Side-chain swaps in a nanobody against a bacterial nucleotidyl transferase domain protein

The starting design is a nanobody that sits against a largely helical patch of its target, a bacterial polymerase nucleotidyl transferase domain-containing protein. All structures and binding effects here are computed, not measured.

Target: MKKNKILMMIKNSVKSIDPSAIVILFGSYARGDNKKESDIDLLILLNKDSVSRNDEKQIKYPLYEIEFEIGKIISPIVLTLKDWTSKHKITPFYENVTQEGIIL

Starting nanobody: QLQLVESGGGLVQAGGSLRLSCTASGRPERMGWFRQGPGKEREFVALIYWEEGDSYYADSVKGRFTISRDNAKNTLYLQMNSLKSEDTAVYYCAALVRDRVTGRSAIYWGKGTRVTVSS

Predicted starting complex, target first:
């Protein structure tokens, strides 16, 4: 299955749950140096004050269904946009995602 | 290599119940049930996150099917109630496993068990 189709499936899954969410591909798939065994790394930013366990499950579990369909591991991180632009802004992770990340 | 063995399929009347089992030869990260009806594409039925026990269902089976696990027996179950003719399919067990040595993940599929729902 082609990379672009997989990324569209991921985007559509998240947006169907929360249309305001921002989905960012990062890591090797964003850089283009991914290997056969590489995970698909996702940062998912919700426009809300906090992420509940239910919020996290509603976003992540449909992605785990896609894992079985495509035969590749999807590694989602779910945060609020608020925490991302405040708490995480000073971290190396924030810098790396800002430099290499691709908004889907 | 993980082996998955499904059982419990058969012929059942509409409105009836059936319980599927899937025994794994190892411990998975995630397991689920998929099905393929006559002339149809394989579709998702239910998923369980093995460690936490949380479950997720396709809309078409919510309220009728229950996924569960028995850690001691390495066995996944699917309790199917209020069966409809539309539920006729080959049901496949699937497992996601992460190899502790290499760190790589792989997906394994069972050979399937046939469920026929008659009117």
């Amino acid at each position: 299955m082609k990379k672009n189709k997989i990324l569209m499936m991921i985007k559509n899954s998240v947006k169907s749950i929360d249309p305001s969410a921002i989905v960012i591909l990062f890591g090797s798939y964003a850089r283009g140096d991914n290997k056969k065994e590489s995970d698909i790394d996702l940062l998912i930013l919700l426009n809300k004050d906090s992420v509940s366990r239910n919020d996290e499950k509603q976003i992540k579990y449909p992605l785990y269904e896609i894992e079985f369909e495509i035969g590749k591991i999807i590694s989602p991180i779910v945060l609020t946009l608020k925490d991302w632009t405040s708490k995480h802004k000073i971290t190396p992770f924030y810098e790396n995602v800002t430099q290499e990340g691709i908004i889907l | 290599q993980l082996q998955l063995v499904e059982s419990g399929g058969g012929l059942v009347q509409a409105g009836g119940s059936l319980r599927l089992s899937c025994t794994a030869s190892g411990r998975p990260e995630r397991m689920g049930w998929f099905r393929q009806g006559p002339g149809k594409e394989r579709e998702f039925v239910a998923l369980i996150y093995w460690e936490e026990g949380d479950s997720y269902y396709a809309d078409s089976v919510k309220g009728r099917f229950t996924i569960s696990r028995d850690n001691a027996k390495n066995t996944l179950y699917l309790q199917m109630n209020s069966l409809k003719s539309e539920d006729t399919a080959v049901y496949y067990c699937a497992a996601l496993v992460r190899d502790r040595v290499t760190g790589r993940s792989a997906i394994y599929w069972g050979k399937g068990t046939r469920v026929t729902v008659s009117s």

Residues are numbered sequentially along each chain, not by an antibody scheme. The nanobody's Arg30, Phe34, Leu47, Ala94, Leu96 and Ile107 gather around target Phe68, while its Tyr56 rests on target Tyr61 and Pro62. Salt bridges join nanobody Arg30 to target Glu67, Arg98 to target Asp39, and Glu52 and Asp54 to target Arg53.

Each round makes swaps in the best nanobody so far, called the template, and is compared with it.

Round 1. What follows from swapping arginine 30 to lysine and serine 55 to threonine?

Prediction: The variant comes out behind. Arg30 lies against target Tyr64 and Phe68 while pairing with Glu67, and Ser55 only grazes target Tyr61. Both swaps are conservative, yet the variant has no reliable placement, so no new contacts explain the loss.

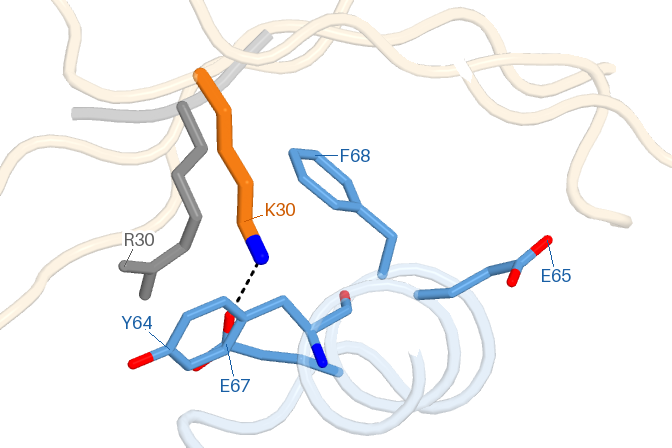
Arginine 30 to lysine near target Tyr64, Glu67 and Phe68, with the old side chain gray, the new one orange and target residues blue. Each close-up shows one of several predicted models, with close polar atoms joined by dashes; a bond that most other predictions lack is treated as absent in the text.

Round 2. How do arginine 30 to serine and isoleucine 107 to threonine fare?

Prediction: A weaker binder is expected, with an uncertain pose. Serine cannot form the salt bridge to target Glu67, and threonine offers less nonpolar surface where Ile107 meets target Phe68 and Gly71. Either swap could be responsible.

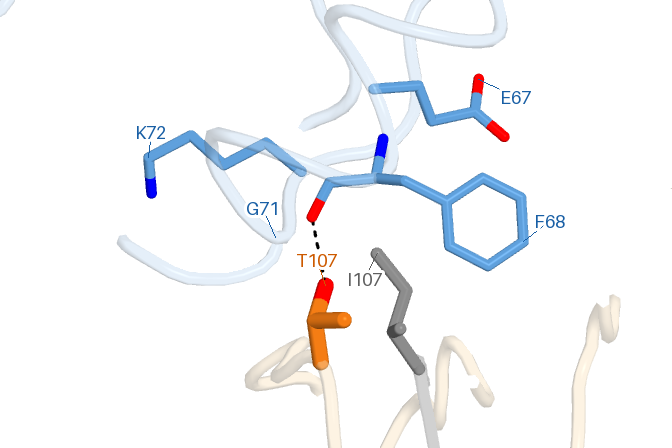
Isoleucine 107 to threonine beside target Phe68 and Gly71.

Round 3. What about tyrosine 56 to phenylalanine with isoleucine 107 to tyrosine?

Prediction: The modelled interface deteriorates, and no dependable pose emerges. Position 56 loses its hydroxyl beside target Tyr61 and Pro62, while a ring at 107 may crowd target Phe68 and Gly71.

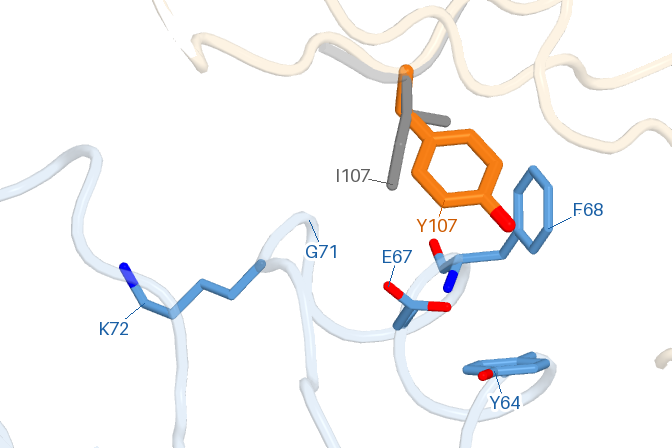
Isoleucine 107 to tyrosine, overlaid on the template's pose near target Phe68 and Gly71.

Round 4. What happens with alanine 95 to glycine and arginine 98 to glycine?

Prediction: This pair falls behind and cannot be placed with confidence. Ala95 hardly reaches target Phe68, but Arg98 supplies the charge that pairs with target Asp39. The glycines may also loosen the backbone.

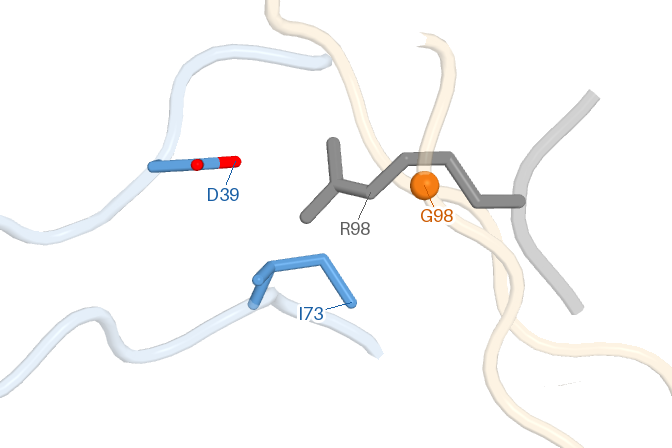
Arginine 98 to glycine beside target Asp39 and Ile73.

Round 5. Where do arginine 30 to tryptophan and isoleucine 107 to phenylalanine lead?

Prediction: Binding is expected to weaken. Both original residues touch target Phe68, where large rings may not fit, and tryptophan has no charge to offer target Glu67. With the pose unresolved, these remain inferences.

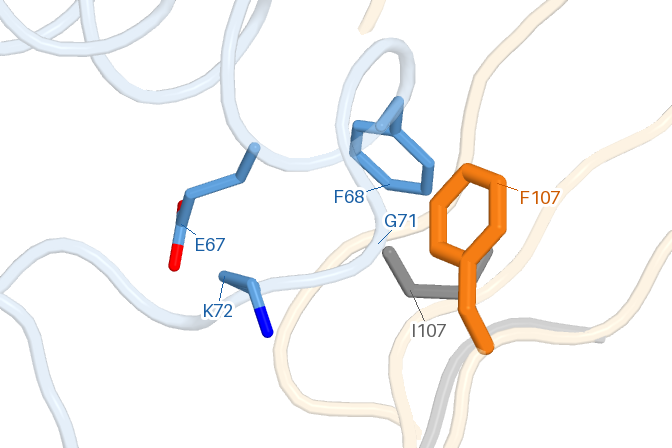
Isoleucine 107 to phenylalanine, superimposed on the template's pose by target Phe68 and Gly71.

Round 6. What is the effect of arginine 30 to tyrosine plus alanine 94 to tryptophan?

Prediction: The design comes out behind, without a trustworthy pose. Tyrosine gives up the salt bridge to target Glu67, and tryptophan may overfill the space where alanine's methyl group meets target Phe68.

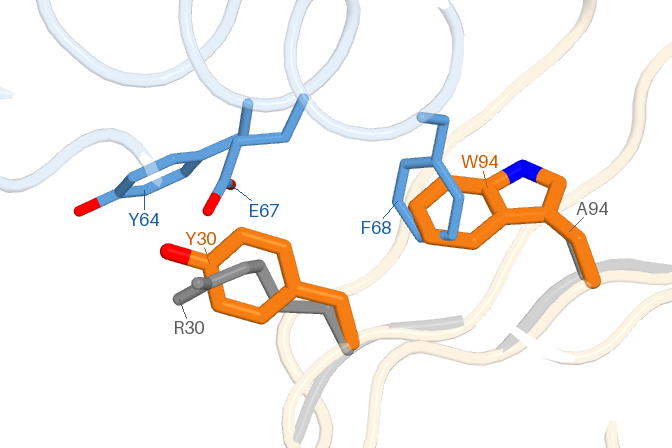
Arginine 30 to tyrosine and alanine 94 to tryptophan, overlaid on the template's pose near target Tyr64, Glu67 and Phe68.

Round 7. How does arginine 30 to lysine combine with arginine 104 to proline?

Prediction: The modelled interface deteriorates. Proline replaces a long side chain lying against target Glu37 and could distort its own loop. No clear pose results, and its effect cannot be separated from the lysine's.

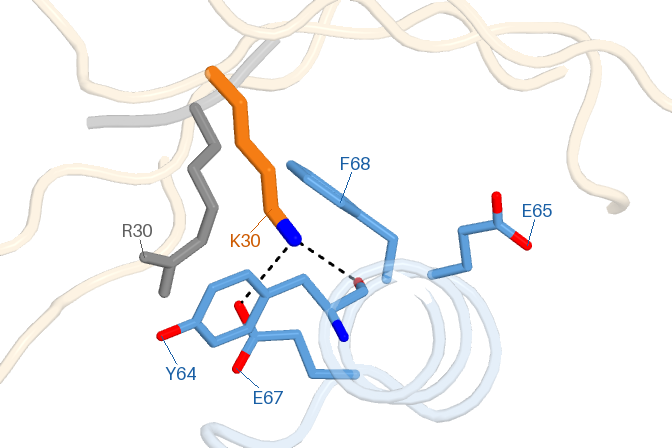
Arginine 30 to lysine among target Tyr64, Glu65, Glu67 and Phe68.

Round 8. What comes of glutamate 52 to tryptophan and isoleucine 107 to tyrosine?

Prediction: This is expected to be a weaker binder, and its placement is unsettled. Position 52 can no longer form a salt bridge with target Arg53, and tyrosine again brings bulk beside target Phe68.

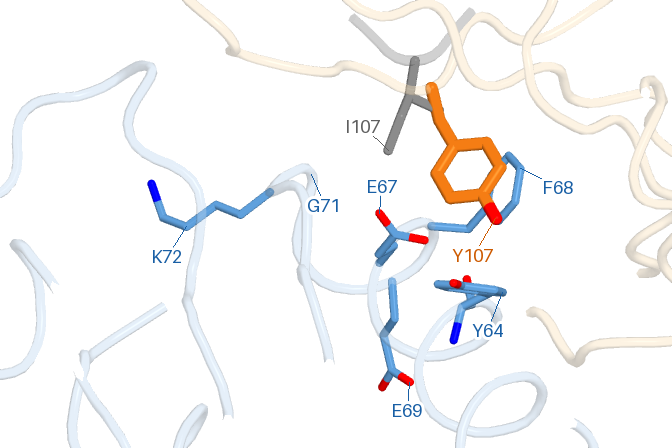
Isoleucine 107 to tyrosine, set on the template's pose near target Phe68, Gly71 and Lys72.

Round 9. How does the template respond to arginine 30 to tyrosine and tyrosine 49 to isoleucine?

Prediction: The variant comes out behind, so the starting design remains the template. Tyr49 only brushes target Tyr61, whereas Arg30 pairs with target Glu67. Losing that charge is a plausible cause, though there is no firm pose to check.

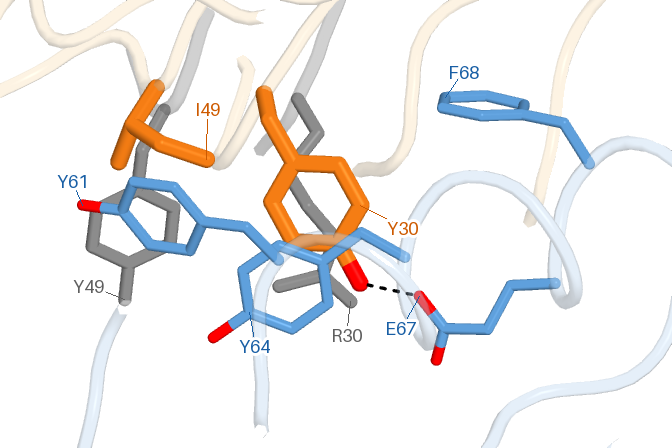
Arginine 30 to tyrosine and tyrosine 49 to isoleucine near target Tyr61, Tyr64, Glu67 and Phe68.

Round 10. What about arginine 30 to lysine with tyrosine 49 to leucine?

Prediction: The design comes out far ahead, and both swaps enter the template. Lys30 keeps arginine's contacts with target Tyr64, Glu67 and Phe68. Leu49 settles against target Tyr61 and Tyr64, making nonpolar contact that tyrosine largely missed. Since Lys30 also appears in the unsuccessful rounds 1 and 7, the leucine's fit is a tempting explanation, but neither swap is tested alone.

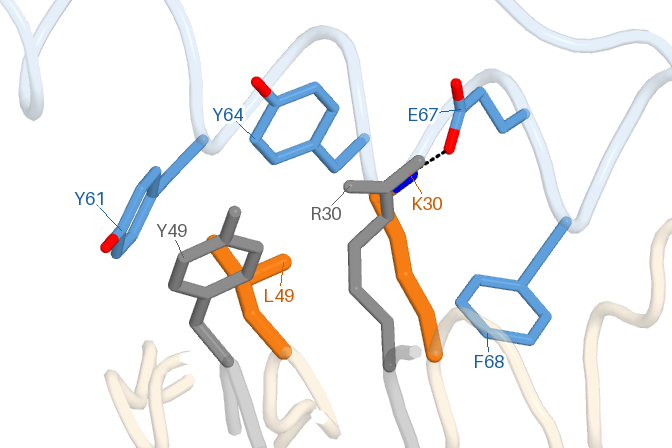
Arginine 30 to lysine and tyrosine 49 to leucine near target Tyr61, Tyr64, Glu67 and Phe68.

Round 11. What follows from glycine 103 to tyrosine and isoleucine 107 to threonine?

Prediction: The modelled interface improves, and both swaps are kept. Thr107 gives up contact with target Gly71 but stays against Phe68 and hydrogen-bonds to its backbone, which isoleucine's side chain cannot do. Tyr103, like glycine, only skims target Glu37. Elsewhere, Leu47 gains contact with target Tyr61, and Leu96 with target Gly71. Thr107 also features in round 2's loss, so the accompanying residues seem to matter.

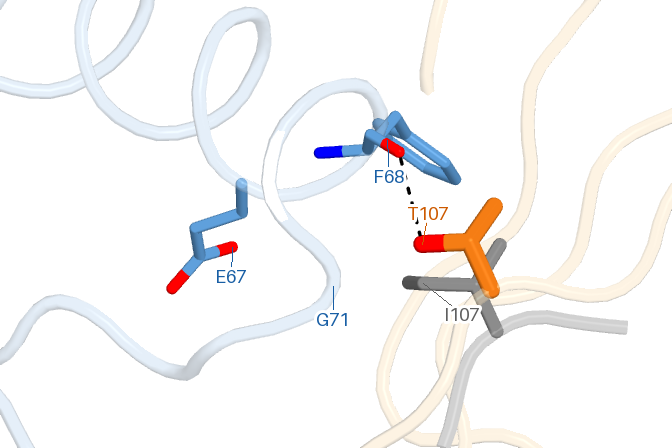
Isoleucine 107 to threonine beside target Glu67, Phe68 and Gly71.

Round 12. How do alanine 94 to phenylalanine and serine 105 to asparagine fare?

Prediction: A much weaker binder is expected, in a different pose. Position 94 leaves target Phe68 for Ile73. Ser105 lightly touches target Gly71, Lys72 and Ile73, whereas Asn105 hydrogen-bonds to target Ser75 and rests on Ile77. The ring at 94 may force the nanobody out of position.

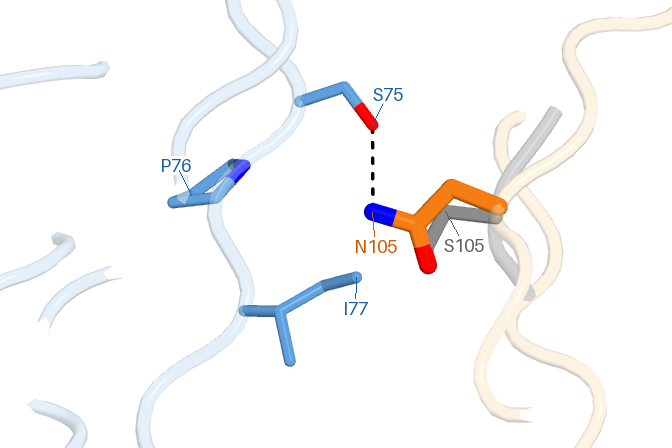
Serine 105 to asparagine near target Ser75, Pro76 and Ile77, with the template overlaid on the variant's pose.

Round 13. What happens with aspartate 54 to tryptophan and arginine 98 to isoleucine?

Prediction: The variant lands far behind, with no credible pose. In the template, Asp54 hydrogen-bonds to target Tyr61, and Arg98 pairs with target Asp39 while touching Ile73. Hydrophobic replacements probably cannot sustain those polar links.

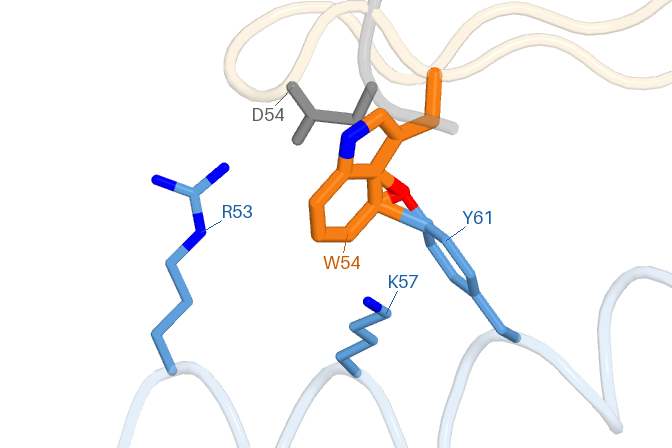
Aspartate 54 to tryptophan near target Arg53, Lys57 and Tyr61.

Round 14. Where do leucine 49 to valine and threonine 102 to tyrosine lead?

Prediction: The result is about level, and the template stays. Valine still reaches target Tyr61 and Tyr64, suggesting that a smaller aliphatic residue can serve. Thr102 grazes target Glu37, while Tyr102 finds no lasting partner. Asp54 loses its contacts with target Tyr61, and Arg104 with target Glu37, at little apparent cost.

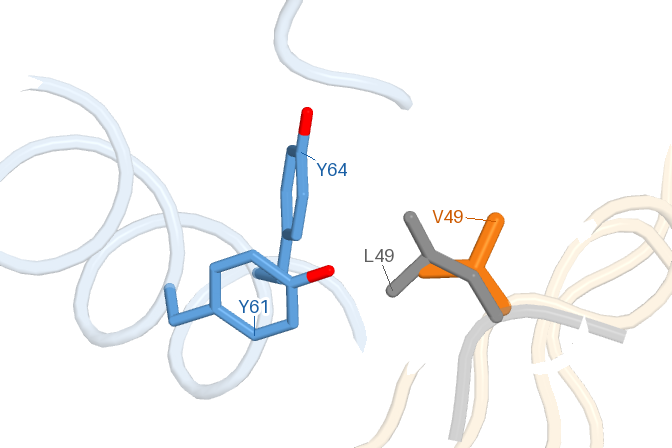
Leucine 49 to valine beside target Tyr61 and Tyr64.

Round 15. What comes of tyrosine 103 to glycine and serine 105 to threonine?

Prediction: This is expected to be a stronger binder, and it becomes the template. Where serine made only glancing contact, Thr105 hydrogen-bonds to the backbone of target Gly71 and leans on Ile73, plausibly helped by its extra methyl group. The restored Gly103 still only skims target Glu37, and Arg104 gains contact with target Lys36. Either swap may contribute.

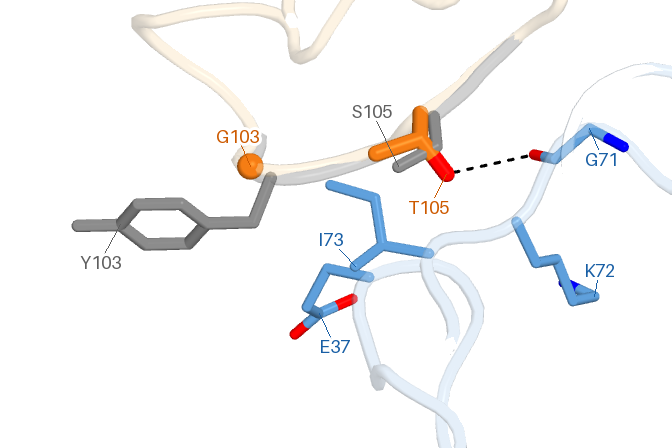
Serine 105 to threonine and tyrosine 103 to glycine near target Glu37, Gly71 and Ile73.

Round 16. What is the effect of leucine 47 to tryptophan plus threonine 105 to tryptophan?

Prediction: The modelled interface deteriorates sharply, leaving no reliable pose. Leu47 nestles among target Tyr61, Tyr64, Glu65 and Phe68, probably with little room to spare. Trp105 also lacks threonine's hydroxyl for bonding to target Gly71.

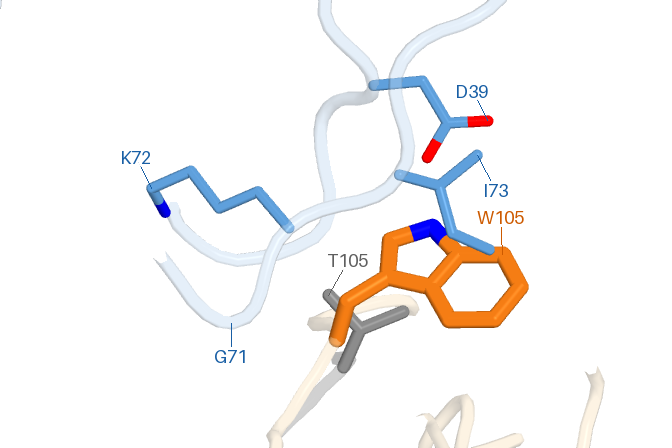
Threonine 105 to tryptophan, overlaid on the template's pose near target Asp39, Gly71 and Ile73.

Round 17. How does serine 55 to threonine combine with threonine 105 to alanine?

Prediction: Expected binding is essentially unchanged, and neither swap is kept. Ala105 loses the hydrogen bond to target Gly71 but touches Lys72 and Ile73. Position 55, previously just brushing target Tyr61, now hydrogen-bonds through its backbone to target Lys57. Gain and loss may cancel.

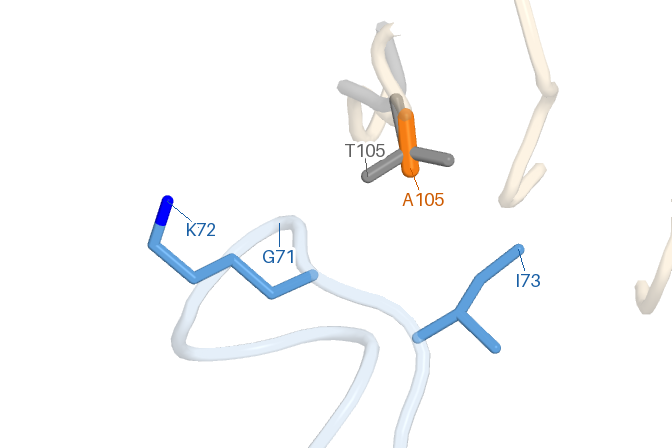
Threonine 105 to alanine beside target Gly71, Lys72 and Ile73.

Round 18. What about tyrosine 56 to arginine with arginine 98 to glycine?

Prediction: The design comes out far behind, its pose undetermined. It loses both the aromatic ring against target Tyr61 and Pro62 and the charge facing target Asp39. As in rounds 4 and 13, removing Arg98 accompanies a loss.

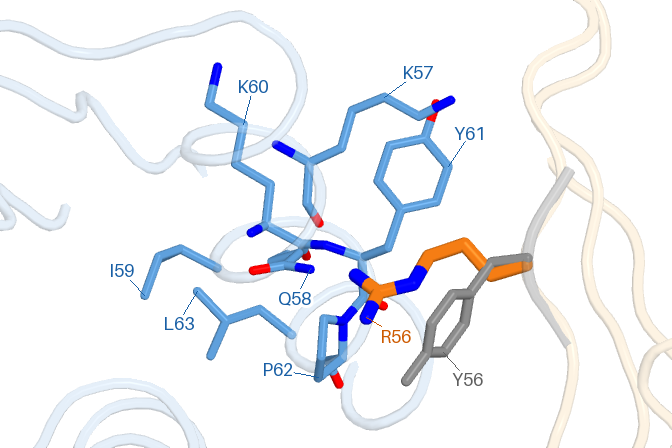
Tyrosine 56 to arginine, superimposed on the template's pose near target Lys57, Tyr61 and Pro62.

Round 19. How do leucine 96 to tyrosine and glycine 103 to serine fare?

Prediction: A far weaker binder is expected, with no convincing placement. Leu96 fits against target Glu67, Phe68 and Gly71, where a rigid ring may clash. Gly103 scarcely meets target Glu37, although serine could affect the nanobody's loop.

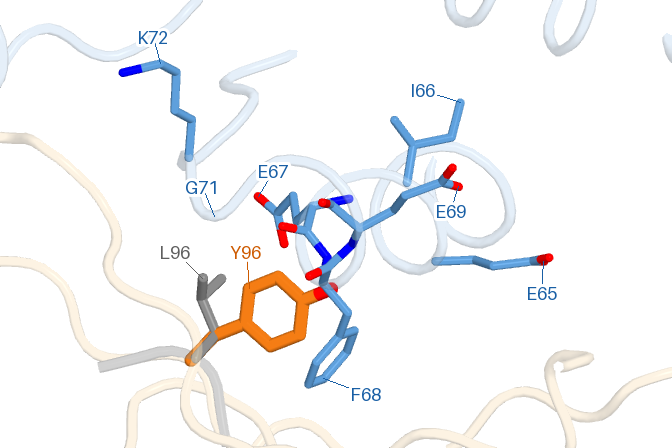
Leucine 96 to tyrosine, set on the template's pose near target Glu67, Phe68 and Gly71.

The best design overall is the template from round 15, which comes out far ahead of the start in the prediction and has a confidently modelled interface. It carries arginine 30 to lysine, tyrosine 49 to leucine, serine 105 to threonine and isoleucine 107 to threonine.

Final nanobody: QLQLVESGGGLVQAGGSLRLSCTASGRPEKMGWFRQGPGKEREFVALILWEEGDSYYADSVKGRFTISRDNAKNTLYLQMNSLKSEDTAVYYCAALVRDRVTGRTATYWGKGTRVTVSS

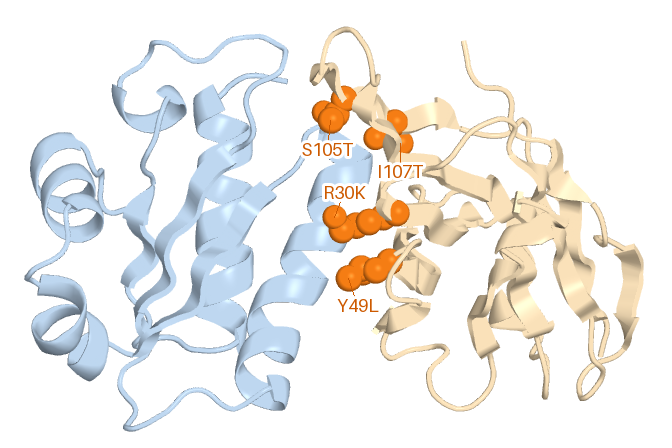
The whole final complex, with the target pale blue, the nanobody pale orange and side chains that differ from the start as orange spheres.

Against this target, the predictions favor a close nonpolar fit over its helical Tyr61, Tyr64 and Phe68. The nanobody supplies it with Phe34, a small Ala94, leucines at 47 and 96, leucine or valine at 49, and the ring of Tyr56. Around that core they favor lysine at 30 facing target Glu67, arginine at 98 facing target Asp39, and aspartate at 54 facing target Arg53 and Tyr61. Small side chains suit nanobody positions 105 and 107, where threonines hydrogen-bond to the target's backbone, though alanine at 105 is tolerated alongside Thr55.

The predictions disfavor variants that put aromatic rings at nanobody positions 30, 47, 94, 96, 105 or 107, or that remove the charges at 30, 52, 54 or 98. Because every round pairs its swaps, these preferences are inferred from combinations.